Student: How does a small helical protein grip a surface that is greasy in the middle, with a tryptophan and leucines, but ringed by lysines and edged by loops whose backbone wants hydrogen-bonding partners? The target is a DUF4160 domain-containing protein from Cytophagales, and the binder is a 68-residue minibinder.
Target sequence: MPKLAVWGHLVFHLYSYDLSERLHVHISNTKSRKSNPAKIWLDTFDVFEQGDLTAKELKQCQKILQLNKETILSLIEEFEKGNKTKAILL
Starting binder: MSPRERRRVAEFERFSPESRRLVERARRSPRLMRRLVFILMMAFVLAEDDPEEAFEIARKQAARVLNQ

A model of the two together, with the target as the first chain:
């Protein structure tokens, strides 16, 4: 799944449930020993899985997604068209 | 660049020796300055307008992005 954005050690990847096609993102912390990603719905910004992120990190992820939603959606659209895309280095 | 953005860049420049160097680097390129201003805006949102926390976040992120 394509990398959408990077902020510090937080990496955001596009992921969608094949059955629902509702978009969500996986977020991991590259400095963490633990690898369970957080999962946030892209349409509502609801966290549905905390993974190994702290509450502060999750709040930051929500704000990052909200502030950059239009850019992220544009990136996803280009990816779905088959065009080459680059992650947003925030 | 708005007056608010200009003030925040100036404040960030005075925050630390590293932030000063990052601002100097950003002044050499309009593209890098736009990235720095964006990073500062994000940092203040993430820090809930706490200036010291915002400048630490911005310093770390700008170092990653502007020193490449």
């Amino acid at each position: 799944m394509p990398k959408l954005a990077v902020w510090g050690h937080l990496v955001f990847h596009l992921y969608s449930y094949d059955l629902s096609e509702r978009l969500h993102v996986h977020i991991s912390n590259t400095k963490s020993r633990k690898s369970n990603p957080a999962k946030i719905w892209l349409d509502t910004f609801d966290v549905f899985e905390q993974g190994d992120l702290t509450a502060k990190e999750l709040k930051q992820c929500q704000k990052i997604l909200q502030l950059n939603k239009e850019t992220i959606l544009s990136l996803i659209e280009e990816f779905e068209k088959g065009n080459k895309t680059k992650a947003i280095l925030l | 660049m708005s007056p608010r953005e200009r003030r925040r860049v100036a404040e960030f420049e005075r925050f630390s020796p590293e932030s000063r160097r990052l601002v100097e680097r950003a002044r050499r390129s309009p593209r890098l300055m736009r990235r720095l201003v964006f990073i500062l805006m994000m940092a203040f949102v993430l820090a809930e307008d706490d200036p010291e926390e915002a400048f630490e976040i911005a310093r770390k992120q700008a170092a990653r992005v502007l020193n490449q």

Tutor: It needs greasy, charged and polar side chains, each in the right place. Both the complexes and the binding outcomes here are computed predictions, not measurements. In the starting model, the binder's M42 and L46 (helix 3) and I57 (helix 4) pack on the target's W7. The binder's E48 and E53 form salt bridges with target lysines, while its R35, Q61 and R64 hydrogen-bond to the target's loops.

Student: Take L46, which packs on the target's W7, Q60, K63 and I64. What does L46F do?

Tutor: Predicted affinity falls sharply, so the starting design remains the running best. L46 sits amid four target residues, and the model finds no reliable placement for F46. The bulkier aromatic ring may simply be too large here.

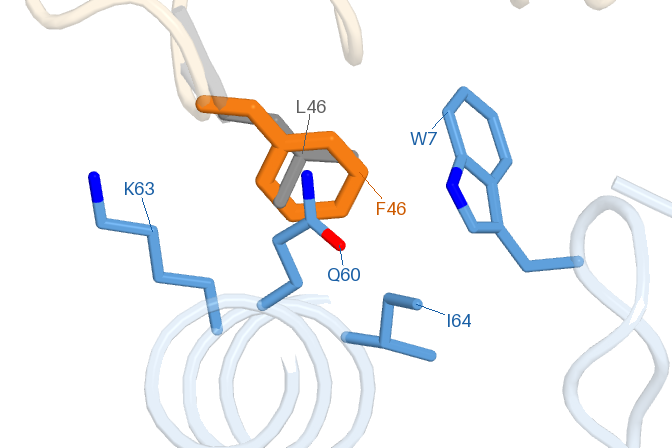
Close-up of L46F, with the old side chain in gray, the new one in orange and the target's W7, Q60, K63 and I64 in blue. Each close-up shows one of several predicted models, with close polar atoms joined by dashes; only those that persist from model to model count as bonds in the text.

Student: The next candidate pairs L46P with E53Y, on the two binder helices. E53 forms a salt bridge with the target's K56. How does the pair fare?

Tutor: It ranks lower in silico, and the starting design stays. Neither new residue is placed with confidence. Proline tends to disrupt helices, and tyrosine lacks the charge that pairs with K56; either could contribute, but the pair can't be separated.

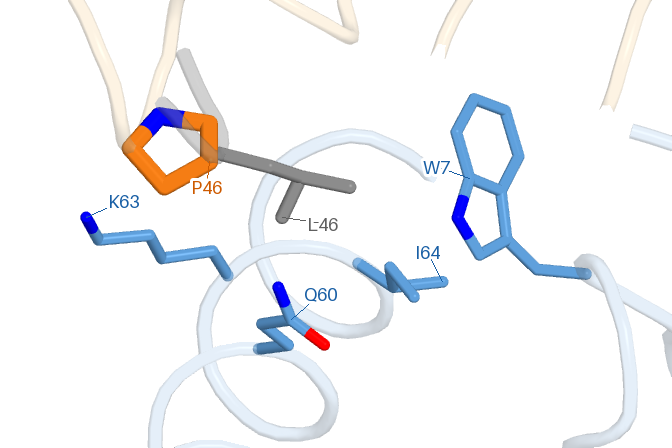
Close-up of L46P, laid onto the earlier design's pose, with the target's W7, Q60, K63 and I64.

Student: What if the charge at 53 is kept but the side chain shortened, with E53D?

Tutor: That is predicted to impair binding, though not drastically, and the change is dropped. E53 reaches the target's K56 from helix 4, whereas D53 has no dependable modelled position. Aspartate is one carbon shorter, so it may reach the lysine less well.

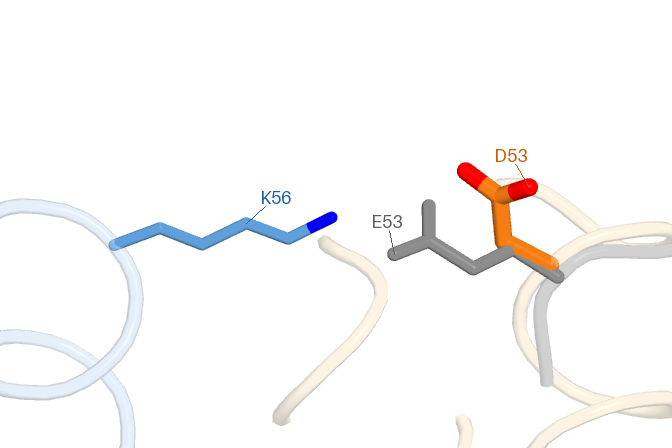
Close-up of E53D, with the target's K56.

Student: A43, on helix 3, only grazes the target's W7. What happens with A43D?

Tutor: This candidate underperforms the running best in silico, so A43 stays. The alanine makes only light contact, and the model can't settle where D43 goes. A likely reason is that a charged group is poorly suited to a spot beside a tryptophan.

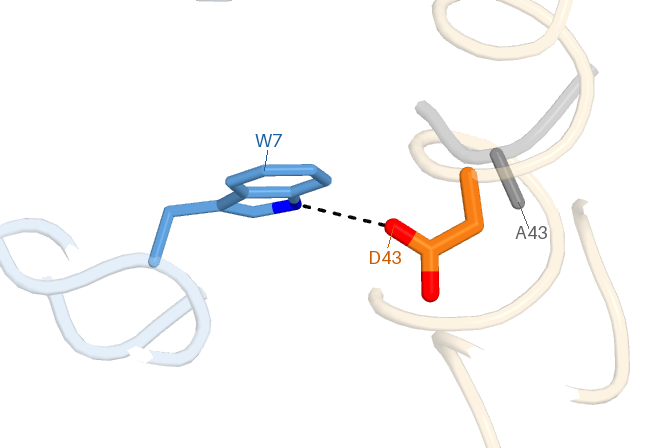
Close-up of A43D, with the target's W7.

Student: Q61, on helix 4, packs on W7, and its side chain hydrogen-bonds to the backbone of the target's G8 and L90. How about Q61L?

Tutor: It is predicted to be very harmful, and Q61 is retained. Leucine is similar in size but can't hydrogen-bond through its side chain, so losing those bonds to the target's loops probably matters. The pose of L61 itself is uncertain.

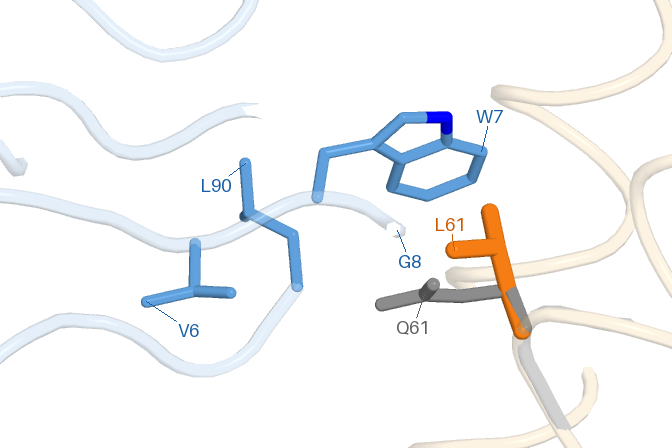
Close-up of Q61L, laid onto the earlier design's pose, with the target's V6, W7, G8 and L90.

Student: M42 packs on the target's W7, I64 and L67. Would an aromatic ring do the same job, as in M42F?

Tutor: Predicted affinity drops by a wide margin, and the running best is unchanged. M42 covers three greasy target residues, but F42 gets no trustworthy placement. Its bulky ring may not fit where the slimmer methionine does.

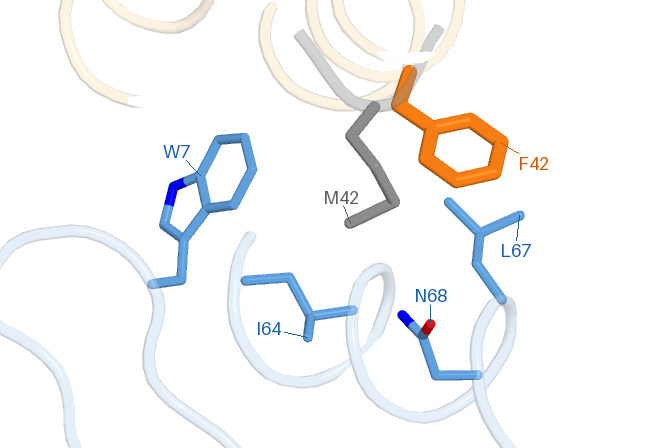
Close-up of M42F, with the target's W7, I64, L67 and N68.

Student: Back at 46, L46E would put an acid near the target's K63. What is the result?

Tutor: It ranks far lower than the running best, so L46 stays. A lysine is nearby, but L46 also packs on W7 and I64, and a charged side chain is probably costly against those greasy neighbours. No firm pose for E46 emerges.

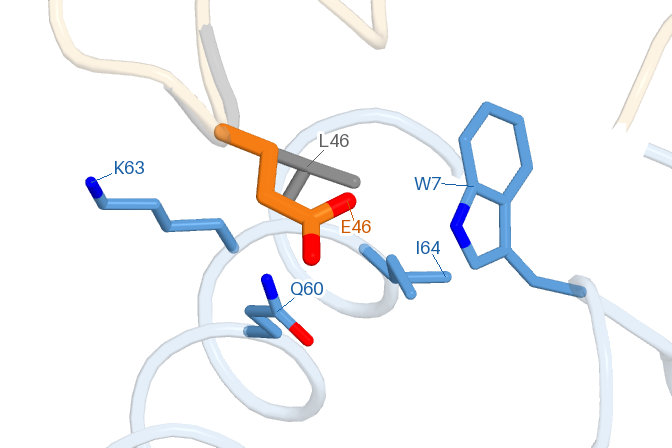
Close-up of L46E, laid onto the earlier design's pose, with the target's W7, Q60, K63 and I64.

Student: Next come I39M and E53D together. I39 touches W7 lightly from helix 3, and E53 pairs with K56. What do the predictions say?

Tutor: The pair is predicted to impair binding, and neither change is kept. Both new side chains lack a confident position. E53D is also unfavorable on its own, so it may account for the loss; what I39M adds is unknown.

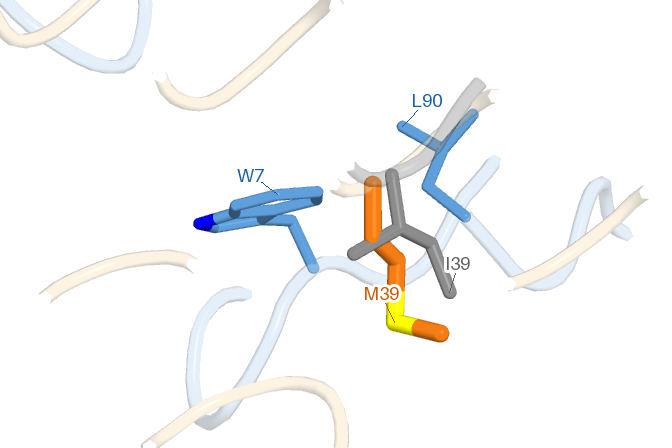
Close-up of I39M, with the target's W7 and L90.

Student: And M42A with I57L? Both original residues pack on the target's W7.

Tutor: That candidate underperforms badly in silico and is set aside. Alanine is much smaller than methionine and would leave W7, I64 and L67 less covered, which may be the cause. I57L came along too, though, and neither new residue is reliably placed.

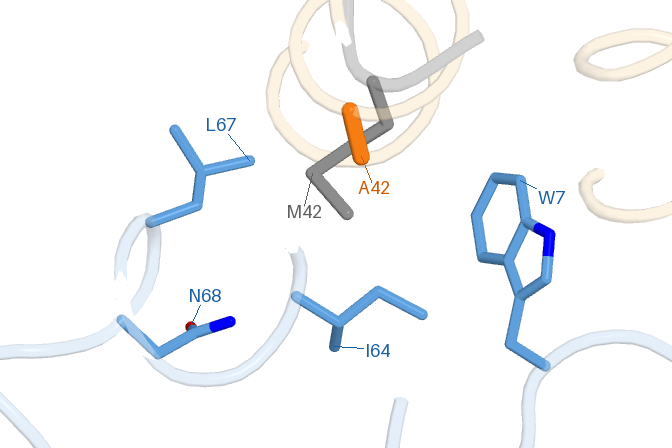
Close-up of M42A, with the target's W7, I64, L67 and N68.

Student: K60, on helix 4, has no steady contact with the target. Does K60E matter?

Tutor: It is predicted to improve binding, so K60E joins the running best. E60 makes no steady contact either, though the binder's R64 now packs on the target's H9. The contacts explain little; perhaps an acid simply suits a lysine-rich target better than another positive charge.

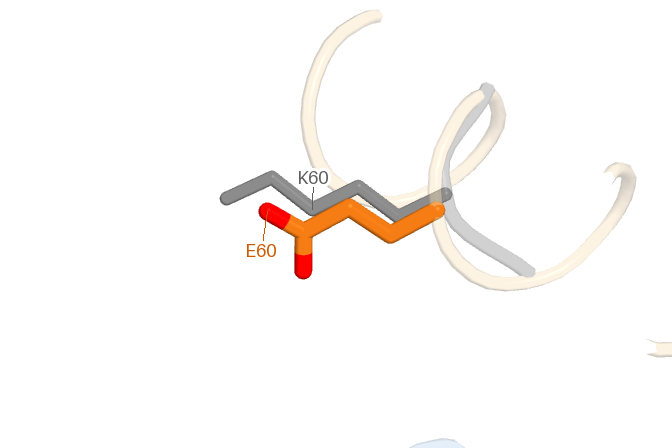
Close-up of K60E, with no target residue close enough to be drawn.

Student: With K60E in place, E48 in the loop forms a salt bridge with the target's K63. What about E48Y?

Tutor: Predicted affinity falls steeply, and E48 stays. Tyrosine carries no negative charge to pair with K63, the likeliest reason for the drop, and its modelled position is not dependable.

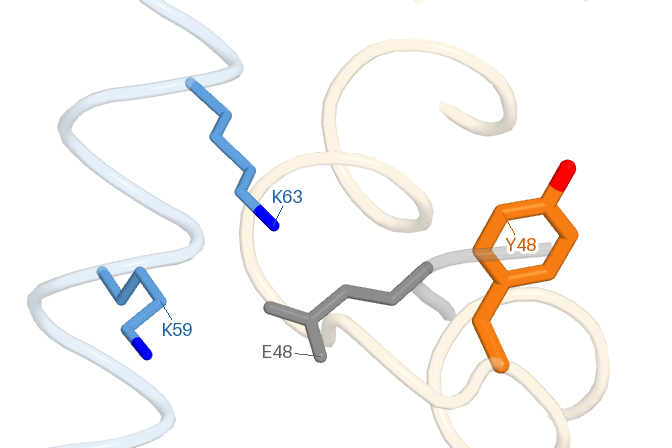
Close-up of E48Y, laid onto the earlier design's pose, with the target's K59 and K63.

Student: M42F comes up again, now with E53Q. How does that pair rank?

Tutor: Much lower than the running best, which is unchanged. M42F is also strongly unfavorable alone in the starting design, so it may dominate. E53Q removes the charge that pairs with K56, but its own share can't be read from this pair, and neither residue is confidently posed.

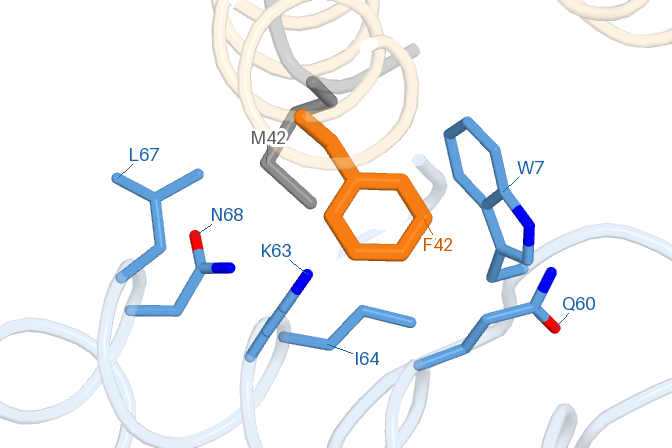
Close-up of M42F, with the target's W7, Q60, K63, I64, L67 and N68.

Student: How about E48G and R64K? The binder's R64 packs on the target's G8 and H9 and hydrogen-bonds to H9.

Tutor: Together they are predicted to be very harmful, and both are rejected. Glycine has no side chain to pair with K63, while lysine keeps the positive charge of arginine but not its shape. Either loss could be responsible, and the model places neither residue well.

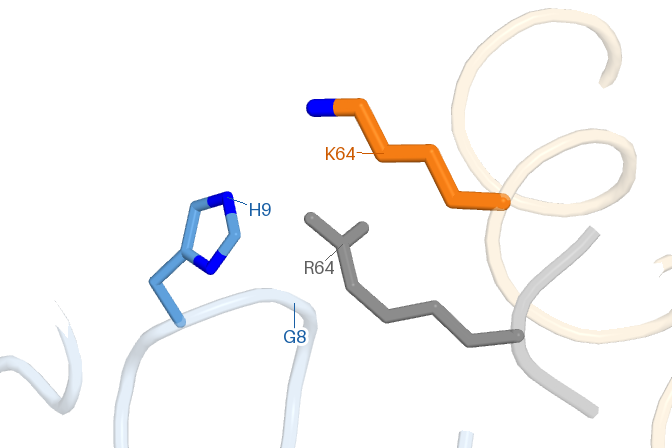
Close-up of R64K, with the target's G8 and H9.

Student: Then E48D with I57L, a shorter acid in the loop and a reshaped greasy residue that now only grazes W7 and Q60?

Tutor: This candidate outperforms the running best in silico, and both changes are carried forward. D48 keeps the salt bridge with K63, and L57 keeps the light touch on W7 and Q60. Elsewhere, the binder's I39 now packs on W7, while F38 and R64 lose their packing on L90 and H9. Which change helps is not resolved.

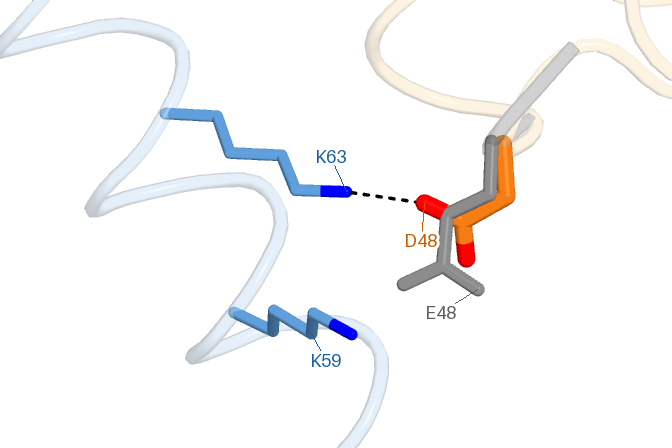
Close-up of E48D, with the target's K59 and K63.

Student: Q61 now bonds to the backbone of the target's V6, G8 and L90. Could Q61Y replace it?

Tutor: It ranks far below the running best, so Q61 remains. Tyrosine has a polar group, but it is bulkier and lacks glutamine's amide, so it probably can't stand in for those bonds. Its pose is unsettled.

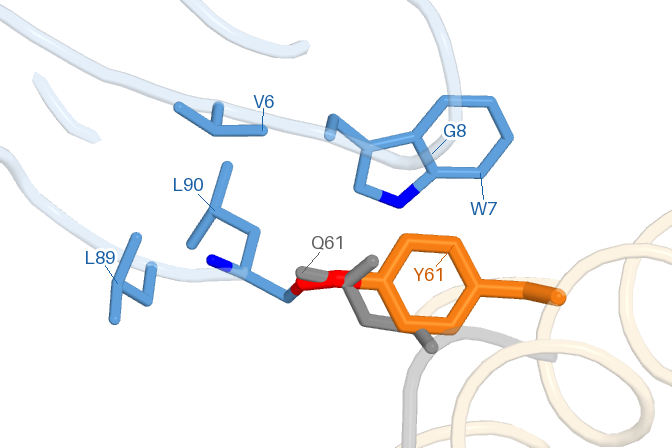
Close-up of Q61Y, with the target's V6, W7, G8, L89 and L90.

Student: L46I keeps the greasiness and the size. Is that enough?

Tutor: Not according to the model: predicted affinity falls, and L46 stays. I46 still packs on W7, Q60 and I64, and its backbone hydrogen-bonds to K63, but the packing on K63 goes. That small change doesn't fully explain the result.

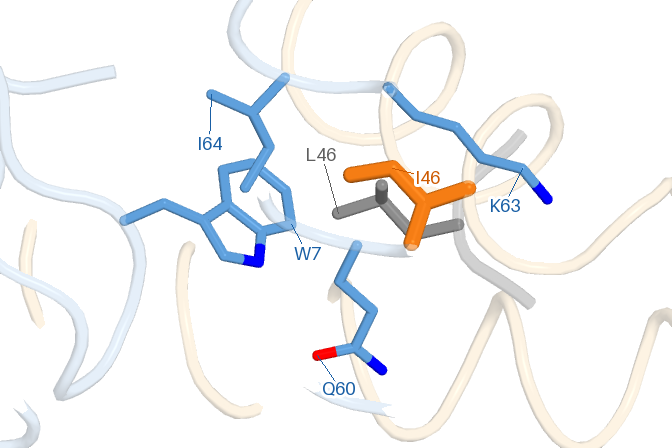
Close-up of L46I, with the target's W7, Q60, K63 and I64.

Student: What of R35D with A43V? R35's side chain hydrogen-bonds to the backbone of the target's L89.

Tutor: The pair is predicted to weaken binding severely and is discarded. D35 and V43 make no steady contact, so the bond to L89 is lost. The salt bridges from the binder's D48 and E53 to K63 and K56 vanish too, despite a few new contacts elsewhere. The two changes can't be told apart.

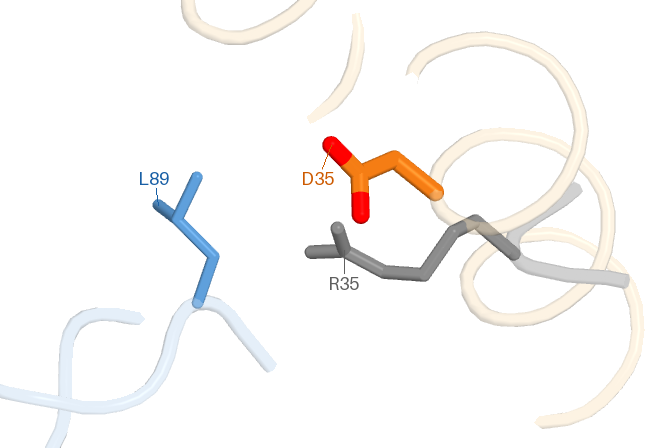
Close-up of R35D, with the target's L89.

Student: Position 42 once more: M42Q puts a polar side chain where methionine packs on W7, I64 and L67. What happens?

Tutor: It is predicted to be helpful, and M42Q enters the running best. Q42 still packs on W7 and L67, though not I64, and its side chain hydrogen-bonds to W7, N68 and the backbone of L90. Glutamine is about as long as methionine but polar, which probably lets it do both jobs.

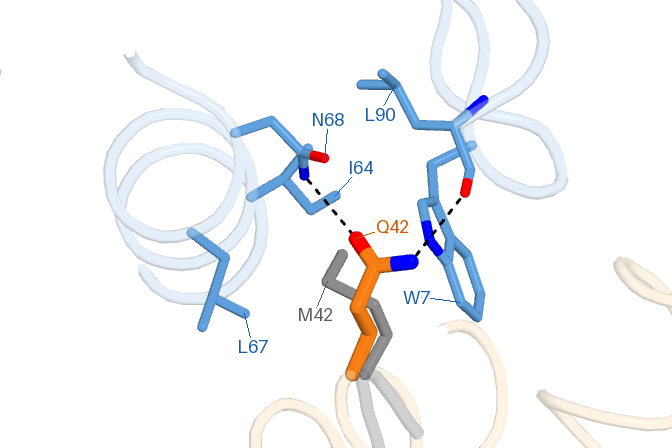
Close-up of M42Q, with the target's W7, I64, L67, N68 and L90.

Student: And A43R, beside that same tryptophan?

Tutor: Predicted affinity falls heavily, and A43 is kept. Arginine is far larger than alanine and charged, so it is probably hard to accommodate where A43 only brushes W7. No convincing pose results.

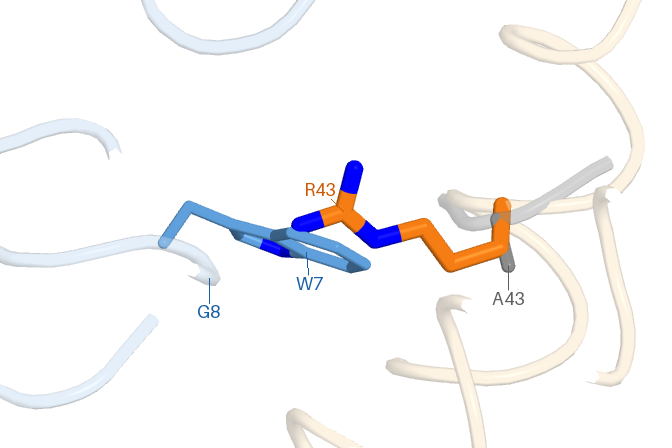
Close-up of A43R, laid onto the earlier design's pose, with the target's W7 and G8.

Student: So which design comes out on top?

Tutor: The one carrying M42Q, E48D, I57L and K60E, which is predicted to bind far better than the start. In its model, E60 also hydrogen-bonds to the target's H9.
Final binder: MSPRERRRVAEFERFSPESRRLVERARRSPRLMRRLVFILMQAFVLADDDPEEAFELAREQAARVLNQ

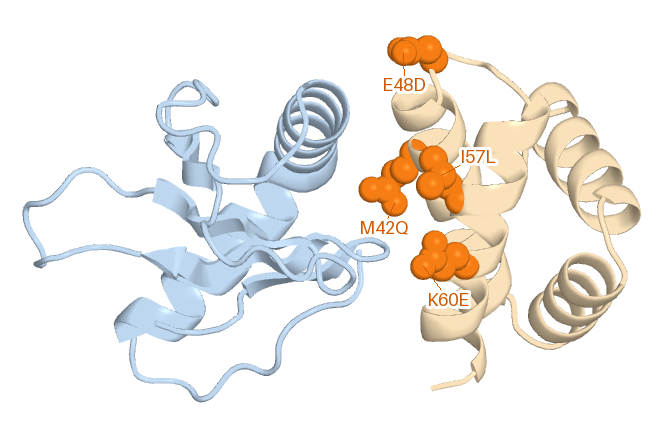
The whole final complex, with the target in pale blue, the binder in pale orange and the side chains that differ from the start as orange spheres.

Student: What does this target want from a binder, then?

Tutor: On helix 3, the predictions favor leucine at 46, against W7 and I64; phenylalanine, glutamate and isoleucine all rank lower there. Position 42 favors a slim side chain that packs and hydrogen-bonds, as glutamine does, and disfavors phenylalanine. Position 43 seems best left as alanine: aspartate and arginine both hurt, and valine was tested only alongside R35D. Arginine at 35 looks useful for reaching L89, with the same caveat.

Facing the lysines, an acid suits position 48, and aspartate works there alongside I57L. At 53, glutamate is favored over the shorter aspartate. On helix 4, keep glutamine at 61 for the loop backbone, since leucine and tyrosine both fail in the model. Glutamate at 60 is favored over lysine, and R64 is probably worth keeping, though its replacement was never isolated. Above all, avoid bulky rings at 42 and 46, and don't trade away the polar or charged groups that meet the loops and lysines.